Student: How does a nanobody grip a site where greasy side chains sit among charged ones? Covering the first means finding partners for the second. The target is twitching motility protein PilT: MVQILAGEKGVGKTKRLIAMANEASKEAKGCVVFIDDDNSRMYDLHYSVRFVDTPKFIMESPQVFKGFVCGILSQNNDIEKVYIDGLNYIMEKINNSEFTEFICQLNDISKETETDFTMIISRKQEELPSEIHPYIIS

The starting nanobody is: EVQLQASGGGLVQPGGSLRLSCAASGILVSRVIMSWYRQAPGKQREVVATITSSGQTYYQDSVEGRFTISRDMAKNTVYLQMNSLKPEDTAVYFCNALTVRGGAIEYWGQGTQVTVSS

A model of the two together, with the target as the first chain:
């Protein structure tokens, strides 16, 4: 399934995502992955969580990022949960229609690979398209 | 059925203290991520404090050192001890439970009002 932590910067989303990843790593039968462009997050993650640092060129477009995620999943069939932060560069470059398409494409990947995605989107829930509101958690 | 019952809000002067309680039924607070959220008028709901199933705690920067999240497993209850309260802590406070087993499932309690004013 796809889930979104929505809200402006400073509402505690990063610490919540880290808590979710660490909790999941203790219960998971497969691999838990944490994707971020800020590798200082490694200090707060449980050692069993695989941290993936994203270079700047991966965050240039939603299609490049999607290909990167698919590459990670194709390499390791044991990945069951993916936690994603650092999407601000992508989000600043796309409109609501492109964002909706990106989330729908990740949802299709989630179903096909039986992988759960949880991601931070630095927008208020009210500012996001109504089509993606069912994916939002707090 | 999962139910979360938040209580302990009230009116307090700046510098005062309150203790919020969240009694849970239908889940064990020892097996889920428990969080306190707050929402002030005209603002987004925000995470204030979190305690994981292992007892790891996380705090919002603005409350760290003043607020303490804790739990009593025998009573299946989570607490938020709020010290050195400021007018900007005025909000409705909500208890939240999150499980990540099989998929993220979230449960909310009803809010309790905290008002800090002279």
């Amino acid at each position: 399934m796809v889930q979104i932590l929505a809200g402006e910067k400073g509402v505690g989303k990063t610490k919540r995502l880290i808590a979710m990843a660490n909790e999941a790593s203790k219960e998971a039968k497969g691999c838990v992955v944490f994707i971020d462009d800020d590798n200082s997050r490694m200090y707060d993650l449980h050692y069993s969580v695989r941290f993936v640092d994203t270079p700047k060129f991966i965050m240039e477009s939603p299609q490049v990022f999607k290909g990167f995620v698919c590459g990670i999943l194709s390499q390791n069939n044991d990945i069951e949960k993916v936690y994603i932060d650092g999407l601000n560069y992508i989000m600043e470059k796309i409109n609501n229609s492109e964002f909706t398409e990106f989330i729908c494409q990740l949802n299709d990947i989630s179903k096909e690979t039986e992988t759960d995605f949880t991601m931070i989107i630095s927008r208020k829930q009210e500012e996001l398209p109504s089509e993606i509101h069912p994916y939002i958690i707090s | 059925e999962v139910q979360l019952q938040a209580s302990g809000g009230g009116l307090v002067q700046p510098g005062g203290s309150l203790r919020l309680s969240c009694a849970a039924s239908g889940i064990l607070v020892s097996r889920v991520i428990m969080s306190w959220y707050r929402q002030a008028p005209g603002k987004q709901r925000e995470v204030v404090a979190t305690i994981t199933s292992s007892g790891q705690t996380y705090y919002q920067d603005s409350v760290e050192g003043r607020f303490t999240i804790s739990r009593d497993m025998a009573k299946n209850t989570v607490y938020l001890q709020m010290n050195s309260l400021k007018p900007e802590d005025t909000a409705v406070y909500f208890c939240n439970a999150l499980t990540v087993r099989g998929g993220a499932i979230e449960y909310w309690g009803q809010g309790t009002q905290v008002t800090v004013s002279s």

Tutor: It has to combine packing with polar pairing. One target helix presents A19 and M20 amid K15, R16, E23 and E27. Binder I33, L98 and V100 cover M20, while binder D61, E106 and R101 form salt bridges with K15, R16 and E27, respectively. Numbering runs sequentially along each chain, without an antibody scheme. Every structure and binding effect we discuss is inferred by computation, not measured.

Student: What does L98F+R101T do to the binder?

Tutor: It scores below the start. In CDR3, L98 rests on target M20 and R101 pairs with target E27. The mutant cannot be placed reliably, so added bulk and lost charge both remain suspects.

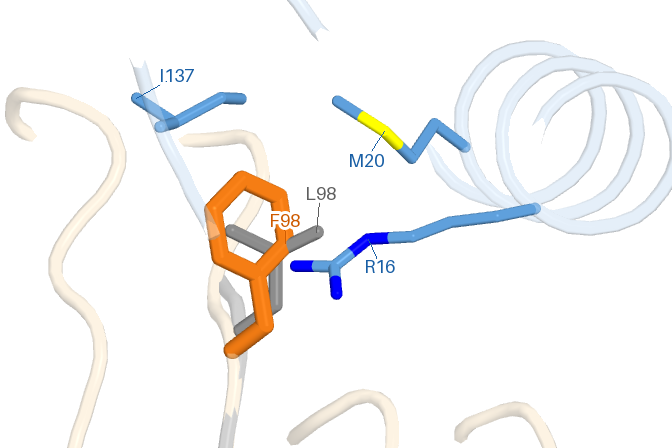
L98F beside target R16, M20 and I137, with the old side chain gray, the new one orange and target residues blue. Throughout, dashed lines are the polar contacts of just the one model drawn; the description keeps to bonds found in a majority of the models.

Student: And R31H+V100P?

Tutor: Predicted affinity falls sharply, with no dependable pose. R31 in CDR1 only grazes target E23, whereas V100 contacts target M20, E23 and A24 and bonds to K81 through its backbone. Proline might distort that arrangement, though the mutations are not separated.

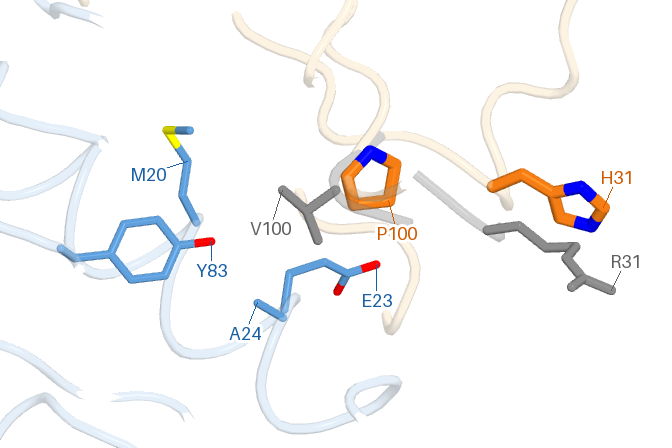
V100P and R31H with target M20, E23, A24 and Y83.

Student: What about Y58V+E106Q?

Tutor: It is a much poorer predicted binder. Y58 in CDR2 lies against target K15 and A19 and bonds to N22; E106 in CDR3 engages target R16 and S138. The new geometry is uncertain, but valine has less reach and glutamine cannot form a salt bridge.

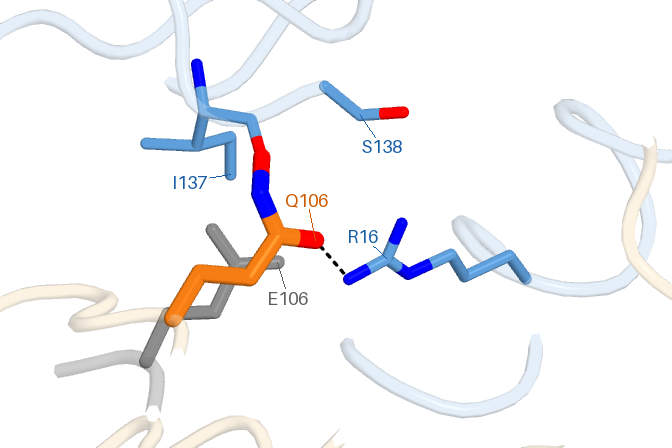
E106Q with target R16, I137 and S138.

Student: How does S54Y+R101K fare?

Tutor: It scores above the start and becomes the current lead. In CDR2, serine hardly reaches target K26, while tyrosine packs against both N22 and K26. K101 gives up the salt bridge to target E27, and binder Q44 loses contact with target G7. Either mutation could be behind the gain.

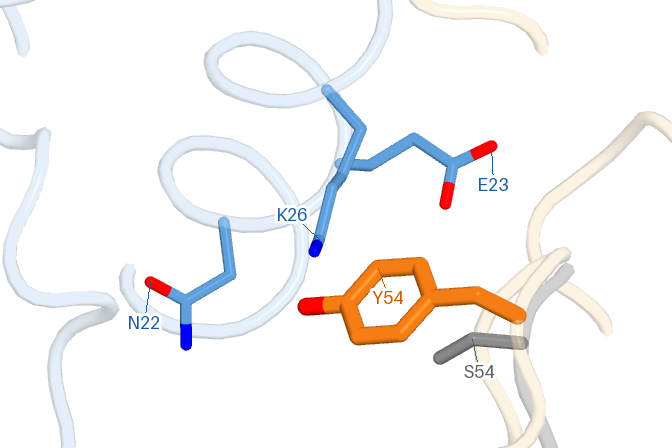
S54Y with target N22, E23 and K26.

Student: Suppose T52I is added.

Tutor: Predicted affinity rises, and the mutation is kept. At this CDR2 position, threonine touches target A19, while isoleucine extends to N22 and E23, plausibly covering the helix better with its larger nonpolar surface. Binder Y54 also gains hydrogen bonds to target E27 and the K26 backbone, and binder E64 pairs with target K15, although Y58 leaves target I18.

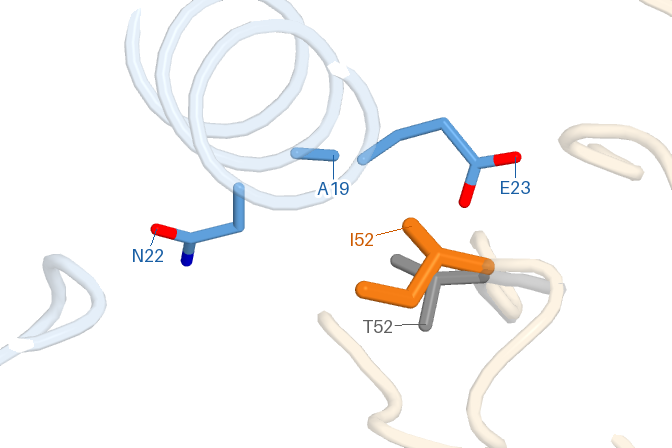
T52I with target A19, N22 and E23.

Student: What happens with G103I?

Tutor: This is a better predicted binder and takes over as the current lead. Glycine in CDR3 scarcely meets target M1, but isoleucine settles against it, a natural hydrophobic pairing. The backbone of neighbouring G102 gains a hydrogen bond to target K81, while the E64 salt bridge disappears.

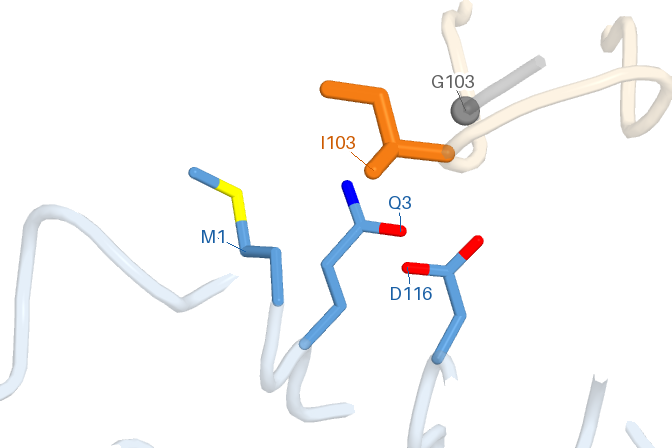
G103I with target M1, Q3 and D116.

Student: And S53N+L98I?

Tutor: The design scores far below the current lead and has no trustworthy pose. S53 in CDR2 holds target E23 through both backbone and side chain, a geometry that longer asparagine may upset. Isoleucine branches closer to the backbone than L98 and may fit target M20 less well.

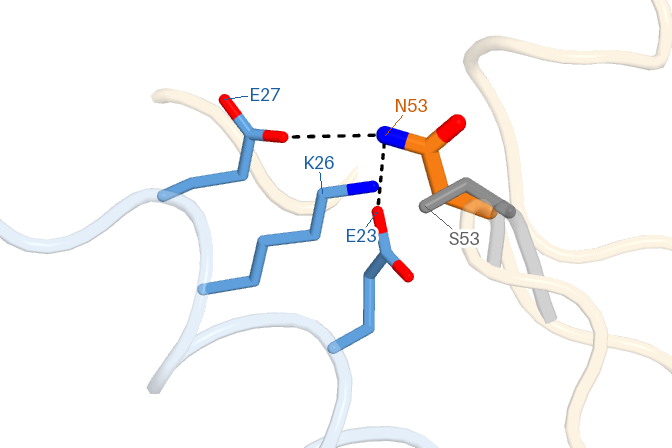
S53N with target E23, K26 and E27.

Student: What does L98W do alone?

Tutor: Predicted affinity falls steeply, and here a single mutation is responsible. No convincing complex emerges, but I infer that the space leucine fills against target M20 cannot take a broad indole ring.

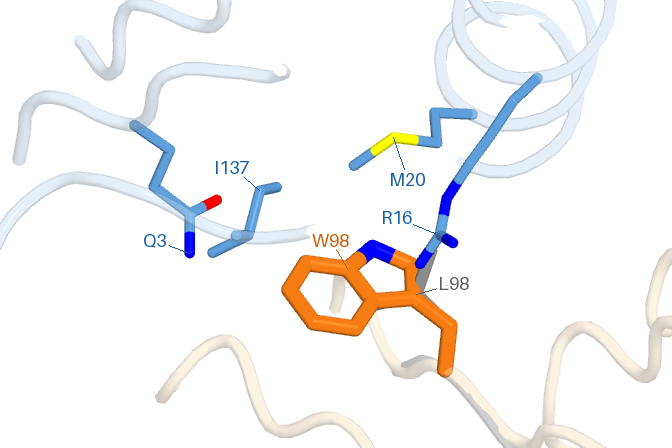
L98W with target Q3, R16, M20 and I137.

Student: How about N96T+V100R?

Tutor: It scores far below the current lead. N96 in CDR3 hydrogen-bonds to target R16, and V100 sits against target M20, E23 and A24. Threonine may miss that bond, and arginine may be too long for valine's niche. Without a reliable pose or separate mutations, both are conjecture.

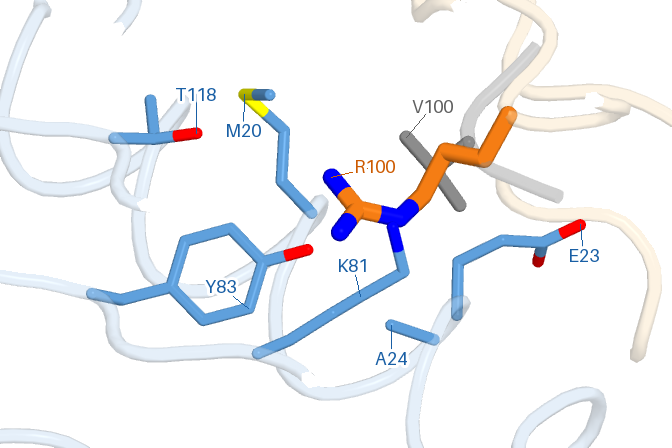
V100R laid onto the earlier design's pose, with target M20, E23, A24, K81 and Y83.

Student: What comes of Y59R?

Tutor: A poorer predicted binder. Either residue at this CDR2 position bonds to target K15 through its backbone, and binder V47 even gains contact with target R16. The contacts do not explain the loss.

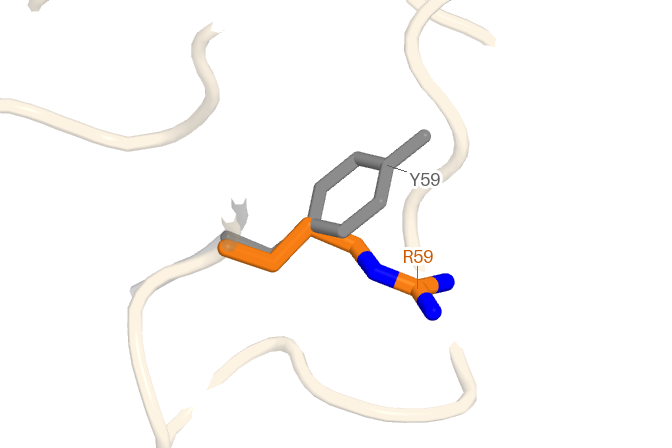
Y59R, with no target residue near enough to be drawn.

Student: And Y58F+T99S?

Tutor: Predicted affinity rises, so both join the current lead. Without its hydroxyl, residue 58 loses the bond to target N22 but packs against I18 as well as A19, and binder Q56 now bonds to N22. Residue 99 in CDR3 makes no lasting target contact in either form. The ring's hydrophobic fit is a tempting explanation, but T99S could act through loop shape.

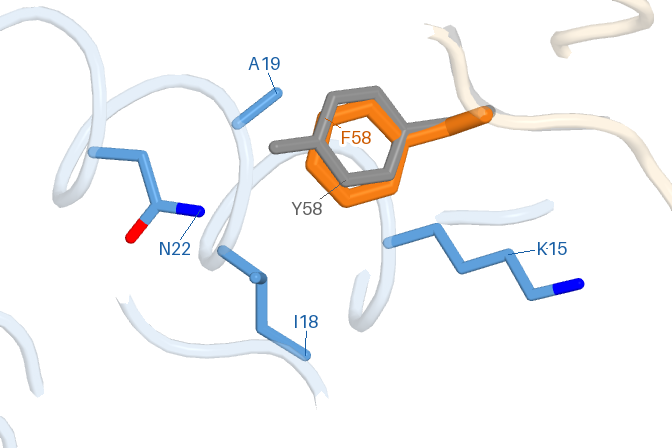
Y58F with target K15, I18, A19 and N22.

Student: What if I103G restores the glycine?

Tutor: That scores below the current lead, so isoleucine stays. Packing against target M1 dwindles to a brush with M1 and Q3, and a new contact between binder F58 and target K15 apparently cannot compensate. The two directions of this swap agree.

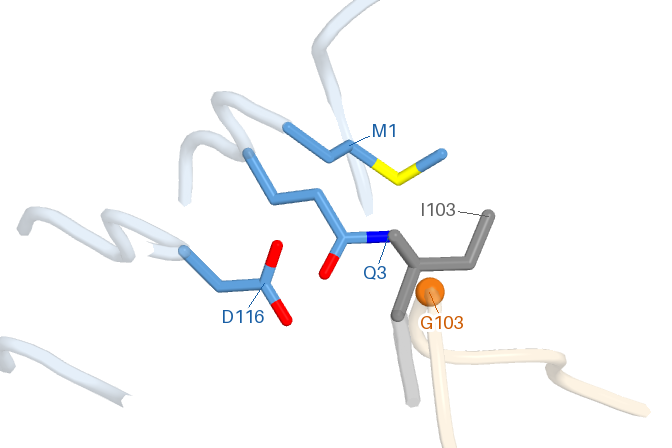
I103G with target M1, Q3 and D116.

Student: How does V100I do?

Tutor: Predicted affinity falls. Isoleucine still contacts target M20, E23 and A24, but the backbone hydrogen bond to target K81 is gone. One extra carbon may be enough to nudge the loop out of position.

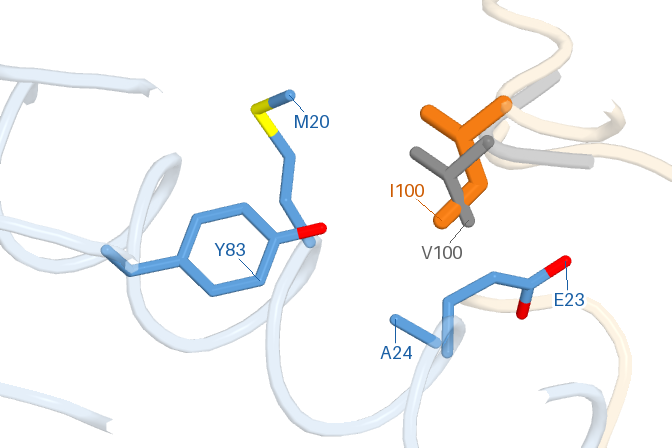
V100I with target M20, E23, A24 and Y83.

Student: And I52F?

Tutor: It is a far poorer predicted binder, with no settled placement. Isoleucine lies against target A19 and N22. Since it outscores both threonine and phenylalanine, the position seems to suit moderate aliphatic bulk, with too little room for a ring.

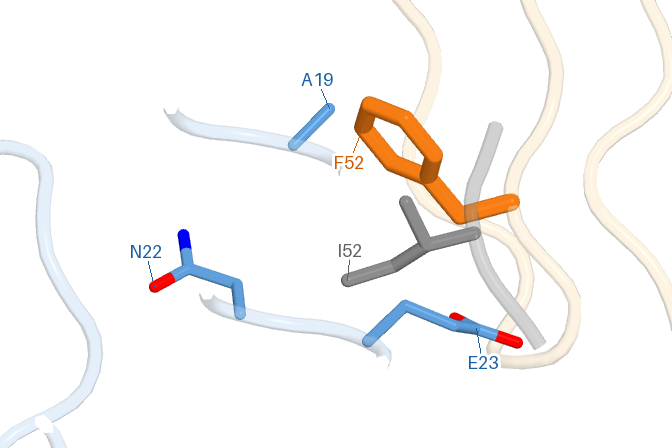
I52F with target A19, N22 and E23.

Student: What about S35Q+Y54F?

Tutor: Predicted affinity falls a long way, and the pose is unresolved. S35 in CDR1 sits just within reach of target R16, where glutamine could crowd the arginine's partners. Y54 packs against target N22 and K26 and bonds to the N22 backbone, and phenylalanine lacks its hydroxyl. This design cannot apportion the loss.

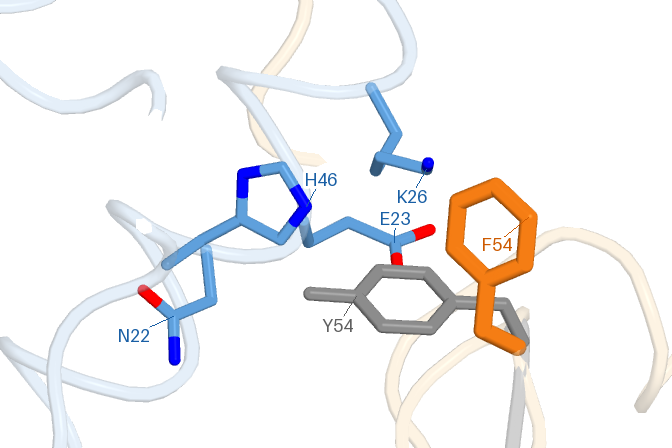
Y54F laid onto the earlier design's pose, with target N22, E23, K26 and H46.

Student: What does Y54S do by itself?

Tutor: It scores about level with the current lead, which keeps Y54. Serine surrenders the packing and the bond to target N22, and only skims K26. Those contacts therefore seem to add little here, which cautions against crediting tyrosine for the S54Y+R101K gain or blaming the lost hydroxyl for the S35Q+Y54F result.

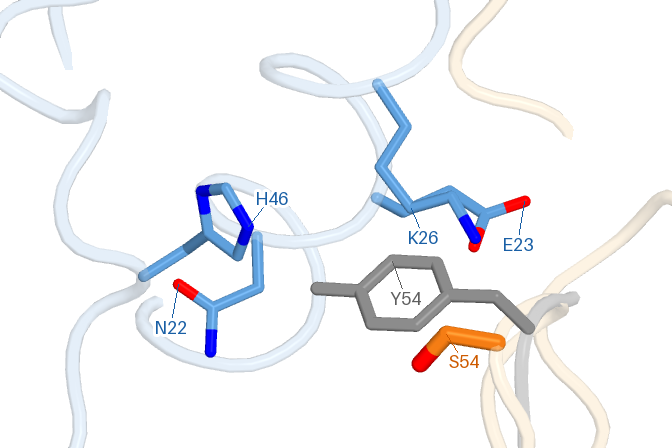
Y54S with target N22, E23, K26 and H46.

Student: And Y54V+L98F?

Tutor: It scores far below the current lead and cannot be positioned with confidence. The mutations replace the tyrosine against target N22 and K26 and the leucine against M20. Because position 54 tolerates serine and every design altering L98 loses ground, I suspect L98F, although valine may contribute.

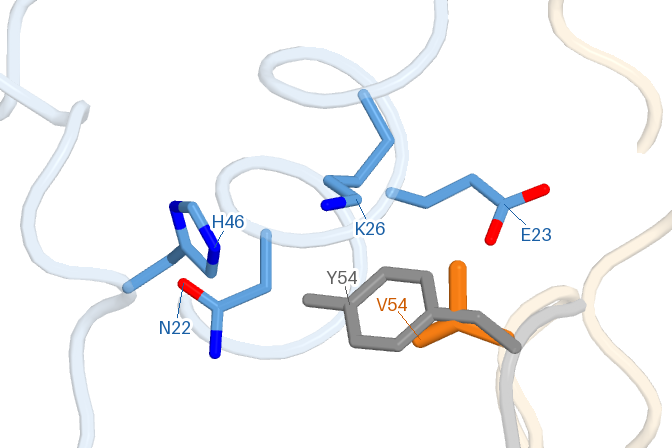
Y54V laid onto the earlier design's pose, with target N22, E23, K26 and H46.

Student: Where does that leave the nanobody?

Tutor: The best design carries T52I+S54Y+Y58F+T99S+R101K+G103I. It scores far above the start and has a confidently predicted interface. Its sequence is: EVQLQASGGGLVQPGGSLRLSCAASGILVSRVIMSWYRQAPGKQREVVATIISYGQTFYQDSVEGRFTISRDMAKNTVYLQMNSLKPEDTAVYFCNALSVKGIAIEYWGQGTQVTVSS

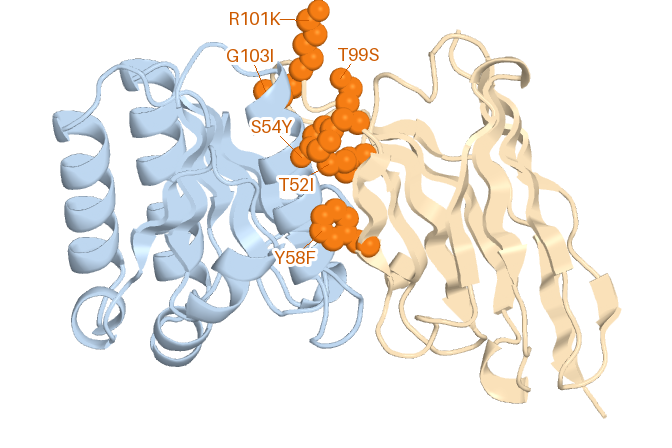
The whole final complex, with the target pale blue, the binder pale orange and side chains that differ from the start as orange spheres.

Student: So what does this target want from a binder?

Tutor: The predictions favor closely sized aliphatic side chains: binder I52 against target A19 and N22, L98 against M20, V100 against M20, E23 and A24, and I103 against M1. Single mutations support each of these. Binder F58 on target I18 and A19 also looks suitable, though its evidence comes from a pair.

Around that packing, the favored models keep polar partners: binder Y37, N96 and E106 for target R16, S53 for E23, D61 for K15, and the CDR3 backbone for K81 and Q3. Framework Q44, E46 and V47 hold the target loop around E8 and V11, but their importance is untested.

The predictions argue against aromatic bulk at binder positions 52 and 98, enlarging V100, glycine at 103 and arginine at 59. Changes to S35, S53, N96 and E106 look risky, though each appears only alongside another mutation. Position 54 accepts tyrosine or serine about equally, so extra contacts alone do not guarantee higher predicted affinity.